# A nanobody against a bacterial four-helix bundle

We began with a nanobody modelled against the helices of its target, a bacterial four-helix bundle protein, touching it with all three CDR loops and part of the framework. Structures and binding outcomes alike came from computed predictions, not from measurements.

Target: MEVRSYRDLMVWKKSMDLAAAVYRLTRQMPKQEEYRITSQMIRASTSVPANIAEGHGRGTRKDYANFVSIARGSLFELETFVLLVQHLKIAEDEQCVSILEQADEVSRMLTALRARLVPRT

Starting nanobody: QVQLQESGGGLVQPGGSLRLSCAASGFTLSNYWMYWVRQAPEKGLEWVSTISRDGNQKYYKDSVKGRFTVSRDNAKNTLYLQMNSLKPEDAAQYYCATRLYYSSDDLYRGQGTQVTVSS

Structure prediction before any mutation:
């Protein structure tokens, strides 16, 4: 199993797909009324692959795990915003659910990755 | 190989109930979020319900909320949709579906089961 770049990581690829889906969702939302939440959703979603890439480039497993934890935090922040816009009925339920599903997949991958990095015996 | 098989459709009067089943084979249902979608004549595919991998998160289209209940039995590799208080507007071909492939826009679905609501 050879990983030559963070771009070869499935979790990075999936997080990029997630960010794209969030961007597409925000384009369907009322632009004037929800601009603040829209920008926060995009920031949270793009932070996920960015922190995966940053951590992959670090020299220690501890540093890598720290960036994976930051990526997980951004993912939970995104989930909160998606649930909020769904609750407020300013985004379509089906699209919100699709993003929640994608976020769950990335979350499970990040959890597994972090587990490999932290407990060393 | 991969197969989703819906069953349990039929003819029912308004206010009646039906329980749909979806048997999965060729893959492990517990690894996937599952969807119910439906299609009425002259209409596009309409999302009905979604259930998370372990069944702890359930989502419904507003028009069916409170009347339909999605559930899963992962040990039997089977998905269910309990439909109560059926209305003529619920008549459609019902499909279970999931994202088997990496594309987030592609849902793999079965052949469907017909629900007809008439007096």
């Amino acid at each position: 199993m050879e990983v030559r770049s963070y771009r070869d990581l499935m979790v990075w690829k999936k997080s990029m797909d997630l960010a794209a889906a969030v961007y597409r969702l925000t384009r369907q939302m009322p632009k004037q009324e929800e601009y603040r939440i829209t920008s926060q959703m995009i920031r949270a979603s793009t932070s996920v692959p960015a922190n995966i890439a940053e951590g992959h480039g670090r020299g220690t497993r501890k540093d890598y795990a720290n960036f994976v934890s930051i990526a997980r935090g951004s993912l939970f922040e995104l989930e909160t915003f998606v649930l909020l816009v769904q609750h407020l009925k300013i985004a379509e339920d089906e699209q919100c659910v699709s993003i929640l599903e994608q976020a769950d997949e990335v979350s499970r991958m990040l959890t597994a990755l972090r587990a490999r990095l932290v407990p060393r015996t | 190989q991969v197969q989703l098989q819906e069953s349990g459709g039929g003819l029912v009067q308004p206010g009646g109930s039906l329980r749909l089943s979806c048997a999965a084979s060729g893959f492990t249902l517990s690894n996937y979020w599952m969807y119910w979608v439906r299609q009425a004549p002259e209409k596009g595919l309409e999302w009905v319900s979604t259930i998370s991998r372990d069944g702890n998160q359930k989502y419904y289209k507003d028009s069916v909320k409170g009347r339909f209940t999605v559930s899963r039995d992962n040990a039997k590799n089977t998905l269910y949709l309990q439909m109560n208080s059926l209305k003529p507007e619920d008549a459609a071909q019902y499909y279970c579906a999931t994202r088997l492939y990496y594309s987030s826009d592609d849902l793999y679905r079965g052949q469907g089961t017909q629900v007809t609501v008439s007096s």

Numbering runs sequentially along each chain, without an antibody scheme. In CDR1, Trp33 rested against target Leu100, Glu101 and Asp104, hydrogen-bonding to the last, while Tyr35 hydrogen-bonded to target Glu101. In CDR2, Thr50 and Tyr59 covered target Val97, and Arg53 formed a salt bridge with target Asp104. In CDR3, Arg99 engaged target Ser98 and Glu101, and Tyr102 leaned on target Lys14. The framework added Trp47, against target Asp93, Glu94 and Val97, and Asp62, paired with target Lys89.

Each variant was made from the current lead, the best design up to that point.

## 1. N56S, R99K and Y102P

With N56S, R99K and Y102P, predicted affinity rose. Binder position 56 made no steady contact before or after. Lys99 kept the hydrogen bond to target Ser98 but lost arginine's salt bridge to Glu101. Where tyrosine had touched target Lys14, Pro102 lay against target Glu101, Gln102 and Glu105, and binder Tyr59 also gained target Gln86. Proline's compact, rigid ring may have settled CDR3 against the helix, although its effect was not isolated. This variant became the current lead.

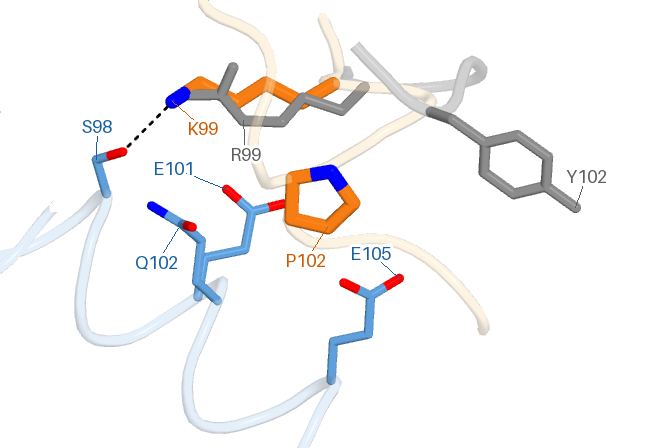
Y102P and R99K near target Ser98, Glu101, Gln102 and Glu105, with the old binder overlaid on the new pose, old side chains in gray, new ones in orange and target residues in blue. These views use one predicted model apiece and draw its polar contacts as dashes; the text counts only contacts that most of the models share.

## 2. W33S, R53P and K99R

Combining W33S, R53P and K99R made predicted affinity fall sharply. The variant could not be placed reliably on the target. In the current lead, Trp33 spanned target Val97, Leu100, Glu101 and Asp104, and Arg53 paired with that same aspartate. Serine is too small to cover such a surface and proline has no charge, so both losses plausibly mattered.

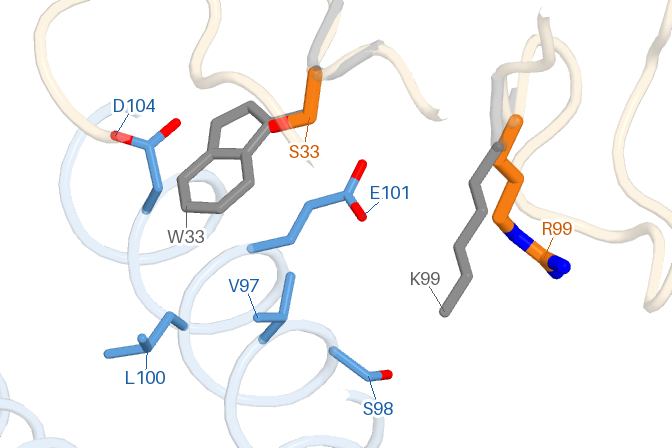
W33S and K99R, laid onto the earlier pose beside target Val97, Ser98, Leu100, Glu101 and Asp104.

## 3. Y101D and P102Y

Next came Y101D and P102Y, and predicted affinity decreased greatly. Binder Tyr101 had only grazed target Lys14, and Asp101 found no steady partner. Tyr102 hydrogen-bonded to target Glu101 and still touched Glu105, but lost proline's contact with target Gln102. Perhaps the loop's fit mattered more than an added hydrogen bond.

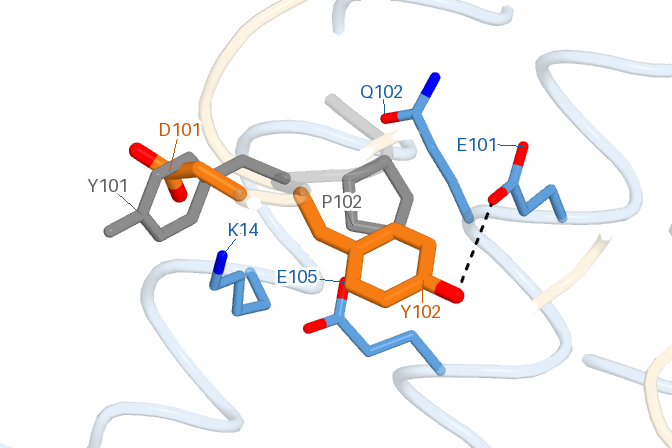
P102Y and Y101D with target Lys14, Glu101, Gln102 and Glu105.

## 4. K99H and P102S

The CDR3 pair K99H and P102S brought a steep fall in predicted affinity. No dependable bound structure emerged. Histidine may have been too short to reach target Ser98 as lysine had, and serine may have loosened the loop where proline had met target Glu101, Gln102 and Glu105.

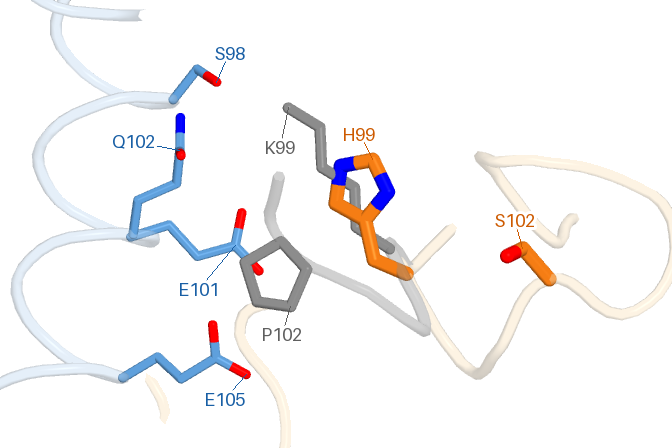
P102S and K99H on the earlier pose, near target Ser98, Glu101, Gln102 and Glu105.

## 5. T50F and S103R

When T50F and S103R were introduced, predicted affinity fell far below the current lead's. Thr50 in CDR2 had sat against target Val97, and Ser103 in CDR3 against target Asp17. Phenylalanine beside valine and arginine beside aspartate sound compatible, but both replacements are much larger. Crowding was a possible cause, though the new pose was too uncertain to show it.

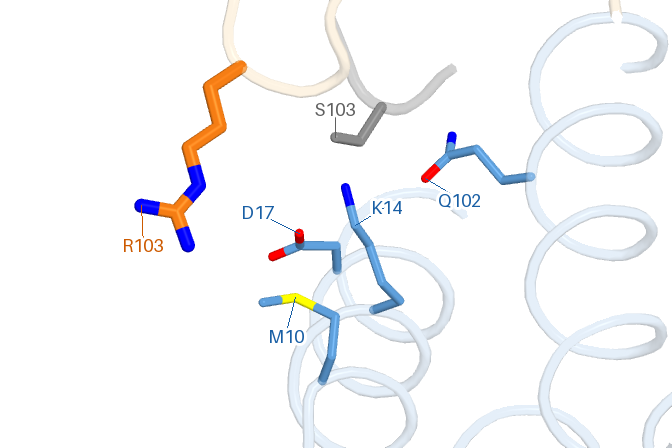
S103R superimposed on the earlier pose, with target Met10, Lys14, Asp17 and Gln102.

## 6. P102H and S103N

P102H with S103N produced a large decrease in predicted affinity. His102 exchanged proline's packing for a backbone hydrogen bond to target Lys14, and Asn103 lost serine's contact with target Asp17. Binder Lys99 gained a salt bridge to target Glu101, but the new polar links apparently did not repay the lost packing.

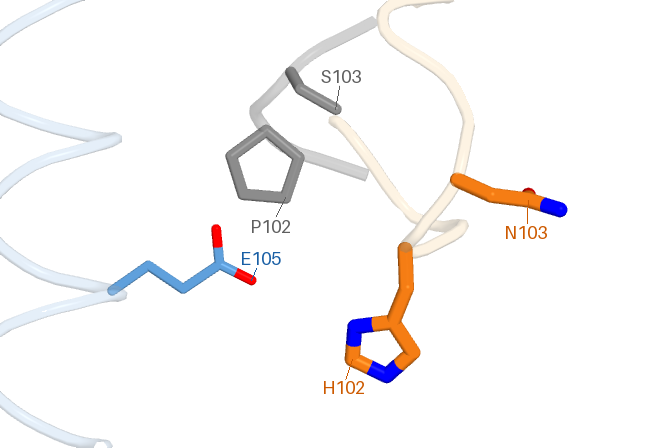
P102H and S103N near target Glu105, with the old binder laid onto the new pose.

## 7. Q57R and P102Y

After Q57R and P102Y, predicted affinity fell substantially. Binder Gln57 had lacked a steady partner, whereas Arg57 formed a salt bridge with target Glu79, and Lys99 gained another with target Glu101. Tyr102 touched target Met10, Lys14 and Glu105, with a backbone hydrogen bond to Lys14. These gains did not explain the result; losing proline's fit against target Glu101 and Gln102 may have outweighed them.

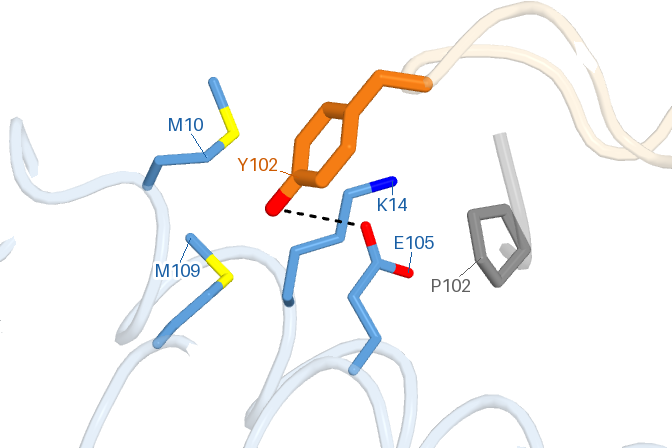
P102Y among target Met10, Lys14, Glu105 and Met109, with the old binder overlaid on the new pose.

## 8. K99H and P102V

For K99H and P102V, predicted affinity decreased sharply. The binding arrangement was left unresolved. Valine is small and nonpolar, but lacks the ring with which proline restrains the backbone. That difference could have been responsible, as could disturbing the hydrogen bond from binder Lys99 to target Ser98.

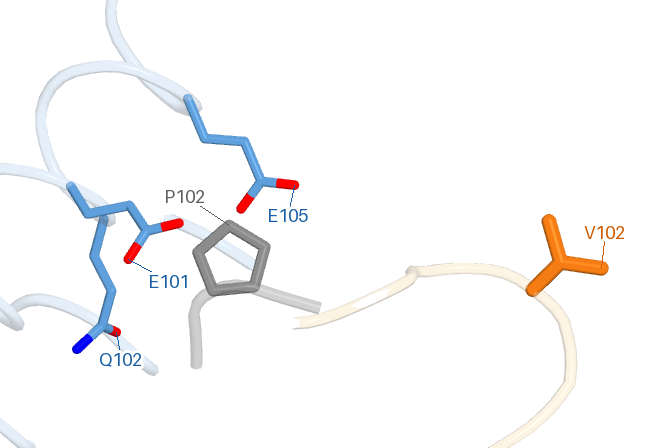
P102V placed on the earlier pose beside target Glu101, Gln102 and Glu105.

## 9. T50D, P102T and S103T

Together, T50D, P102T and S103T lowered predicted affinity by a wide margin. Without a reliable pose, we had only the old contacts to reason from. Asp50 would have put a charge against nonpolar target Val97, while the two branched threonines may have reshaped the CDR3 stretch that had met target Glu101, Gln102, Glu105 and Asp17.

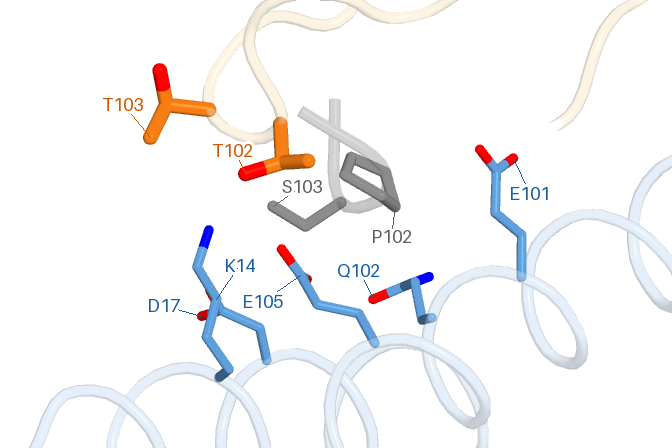
P102T and S103T on the earlier pose, with target Lys14, Asp17, Glu101, Gln102 and Glu105.

## 10. K58T, K99R and P102Y

With K58T, K99R and P102Y, predicted affinity decreased. Binder position 58 had no steady contact in either form. Arg99 traded the hydrogen bond to target Ser98 for a salt bridge to Glu101. Tyr102 kept target Glu105 but left Glu101 and Gln102 for Lys14. Because this restored two starting residues, it suggested that the binder's Lys99 and Pro102 were useful as a pair, although K58T clouded the comparison.

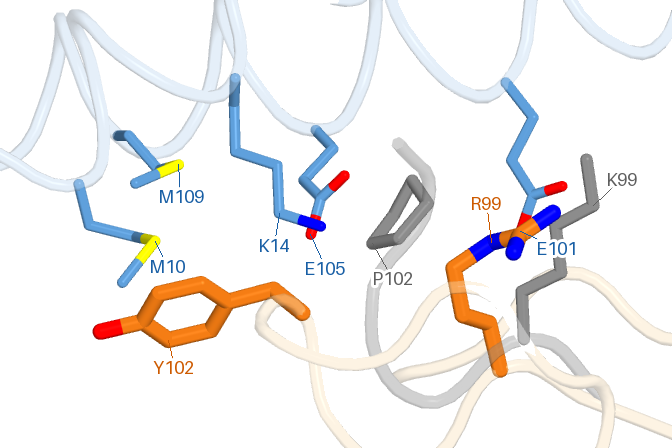
P102Y and K99R near target Met10, Lys14, Glu101 and Glu105, with the old binder superimposed on the new pose.

## 11. W33L and T50D

W33L and T50D led to a large fall in predicted affinity. No convincing complex was found. Leucine remains hydrophobic, but offers neither tryptophan's broad face nor a side-chain hydrogen bond for target Asp104. Aspartate again introduced charge where threonine had touched target Val97, so both mutations probably disturbed the same patch.

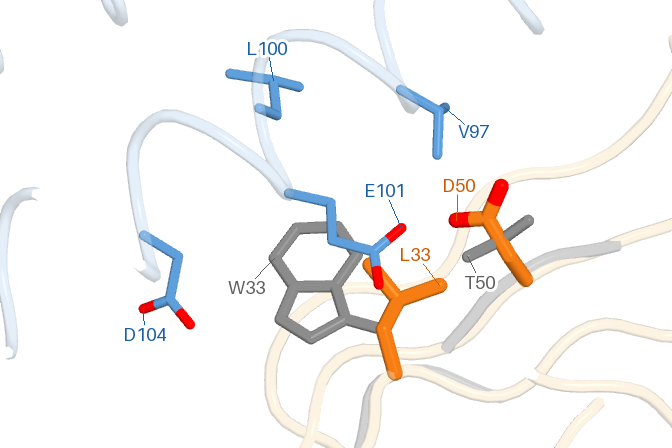
W33L and T50D laid onto the earlier pose, facing target Val97, Leu100, Glu101 and Asp104.

## 12. L29F

The single mutation L29F increased predicted affinity. Neither leucine nor phenylalanine at this CDR1 position steadily touched the target, although binder Lys99 gained packing against target Glu101. The larger ring may have supported the loops from within, but the contacts alone did not establish a mechanism. Phe29 was carried forward in the current lead.

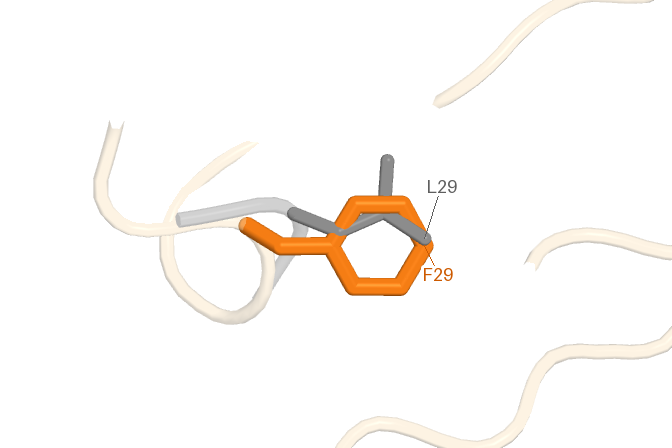
L29F, with no target residue close enough to be drawn.

## 13. Y59L and P102L

On adding Y59L and P102L, we saw predicted affinity fall steeply. The nanobody's placement became uncertain. Tyr59 had stretched across target Gln86, Val97 and Leu100, a span that leucine probably could not match. The other leucine removed the proline ring that had rested against target Glu101, Gln102 and Glu105.

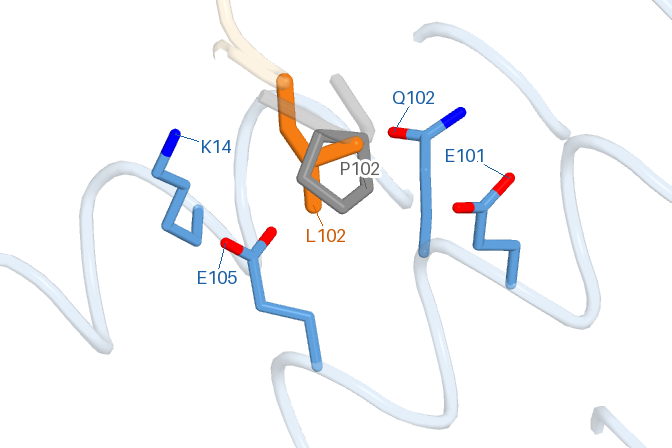
P102L on the earlier pose near target Lys14, Glu101, Gln102 and Glu105.

## 14. W33F and K99R

W33F and K99R decreased predicted affinity greatly. Although both are conservative substitutions, no trustworthy pose remained. Phenylalanine is smaller than tryptophan and has no ring NH to offer target Asp104. Arginine may also have upset lysine's contacts with target Ser98 and Glu101, and the two effects could not be separated.

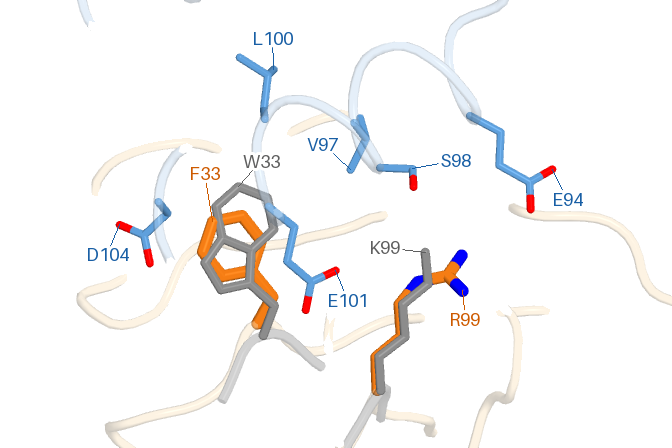
W33F and K99R with target Glu94, Val97, Ser98, Leu100, Glu101 and Asp104.

## 15. N31F, R53E and Y59E

In the variant carrying N31F, R53E and Y59E, predicted affinity fell a long way. Its contacts could not be assigned with confidence. Binder Asn31 had merely brushed target Arg108, but Arg53 had paired with target Asp104, which glutamate would tend to repel. Glu59 would also have replaced an aromatic ring with a charge beside target Val97 and Leu100.

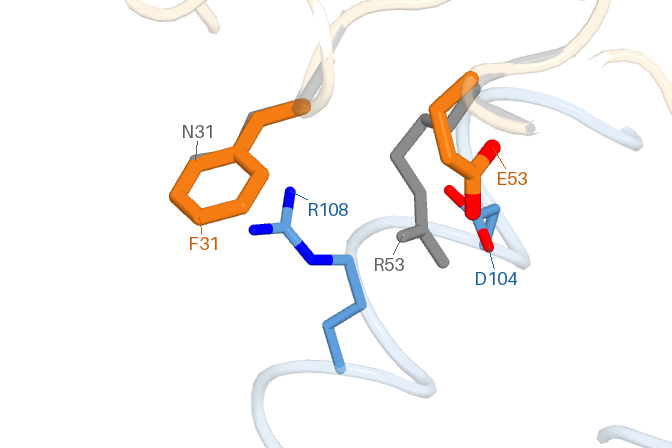
N31F and R53E overlaid on the earlier pose beside target Asp104 and Arg108.

## 16. Y35V, Y59D and S103Q

Y35V, Y59D and S103Q gave a major decrease in predicted affinity. There was no clear bound arrangement to inspect. Valine cannot reproduce the side-chain hydrogen bond from binder Tyr35 to target Glu101, and Asp59 probably suited the target's nonpolar patch poorly. Gln103 added length where serine had already reached target Asp17.

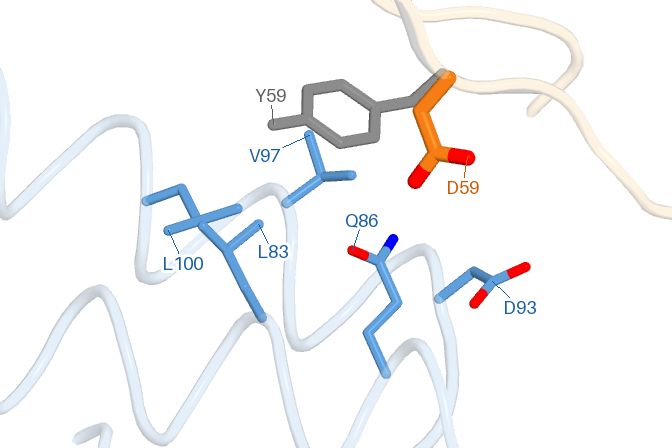
Y59D on the earlier pose among target Leu83, Gln86, Asp93, Val97 and Leu100.

## 17. Y101D and D105K

With Y101D and D105K in CDR3, predicted affinity rose. Binder Tyr101 had no steady contact in the current lead, whereas Asp101 formed a salt bridge with target Lys14, despite lying near the like-charged Glu105. Binder position 105 made no lasting contact either way, though its charge reversal may have suited this acidic face from a distance. Y101D had also appeared in variant 3, without the salt bridge and with Pro102 replaced, so its value may have depended on the surrounding loop. Both mutations were kept.

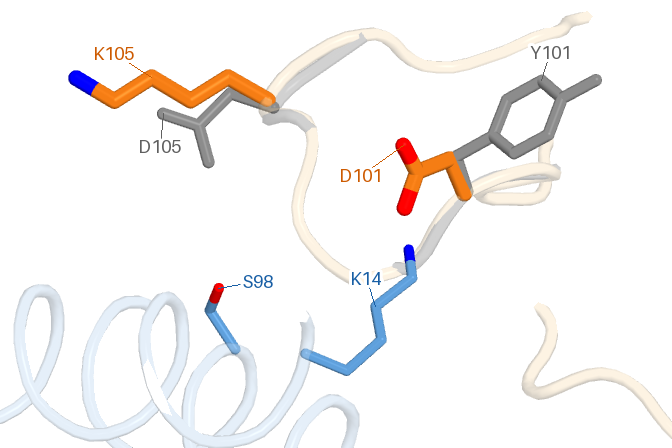
Y101D and D105K with target Lys14 and Ser98.

## What this target wants from a binder

Variant 17 was the best design overall, with a confidently modelled interface and predicted affinity far above the start. It carried L29F, N56S, R99K, Y101D, Y102P and D105K.

Final nanobody: QVQLQESGGGLVQPGGSLRLSCAASGFTFSNYWMYWVRQAPEKGLEWVSTISRDGSQKYYKDSVKGRFTVSRDNAKNTLYLQMNSLKPEDAAQYYCATKLDPSSKDLYRGQGTQVTVSS

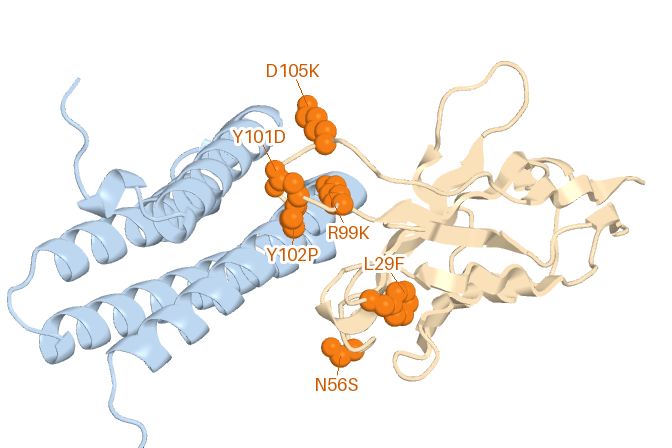
The whole final complex, with the target in pale blue, the binder in pale orange and side chains that differ from the start as orange spheres.

The predictions favored aromatic cover over target Val97 and Leu100, supplied by binder Trp33 and Tyr59, with a small, uncharged Thr50 alongside. Around that patch they favored matched polar partners: Tyr35 for target Glu101, Trp33 and a positive Arg53 for target Asp104, and Lys99 for target Ser98. Framework Trp47 and Asp62 also made contact, but were never varied.

In CDR3, the preferred combination was a rigid Pro102 against the helix, a small Ser103 beside target Lys14 and Asp17, and an acidic Asp101 facing target Lys14, accompanied by binder Lys105. Away from direct contact, binder Phe29 was the only gain traced to a single mutation.

The predictions disfavored variants that shrank the binder's aromatics at 33, 35 or 59, put acids at 50, 53 or 59, or replaced Pro102, even when new salt bridges appeared. Those mutations always came with others, so their individual costs remained uncertain. Taken together, the predictions favored preserving close packing first, and adding charge pairs where they left it intact.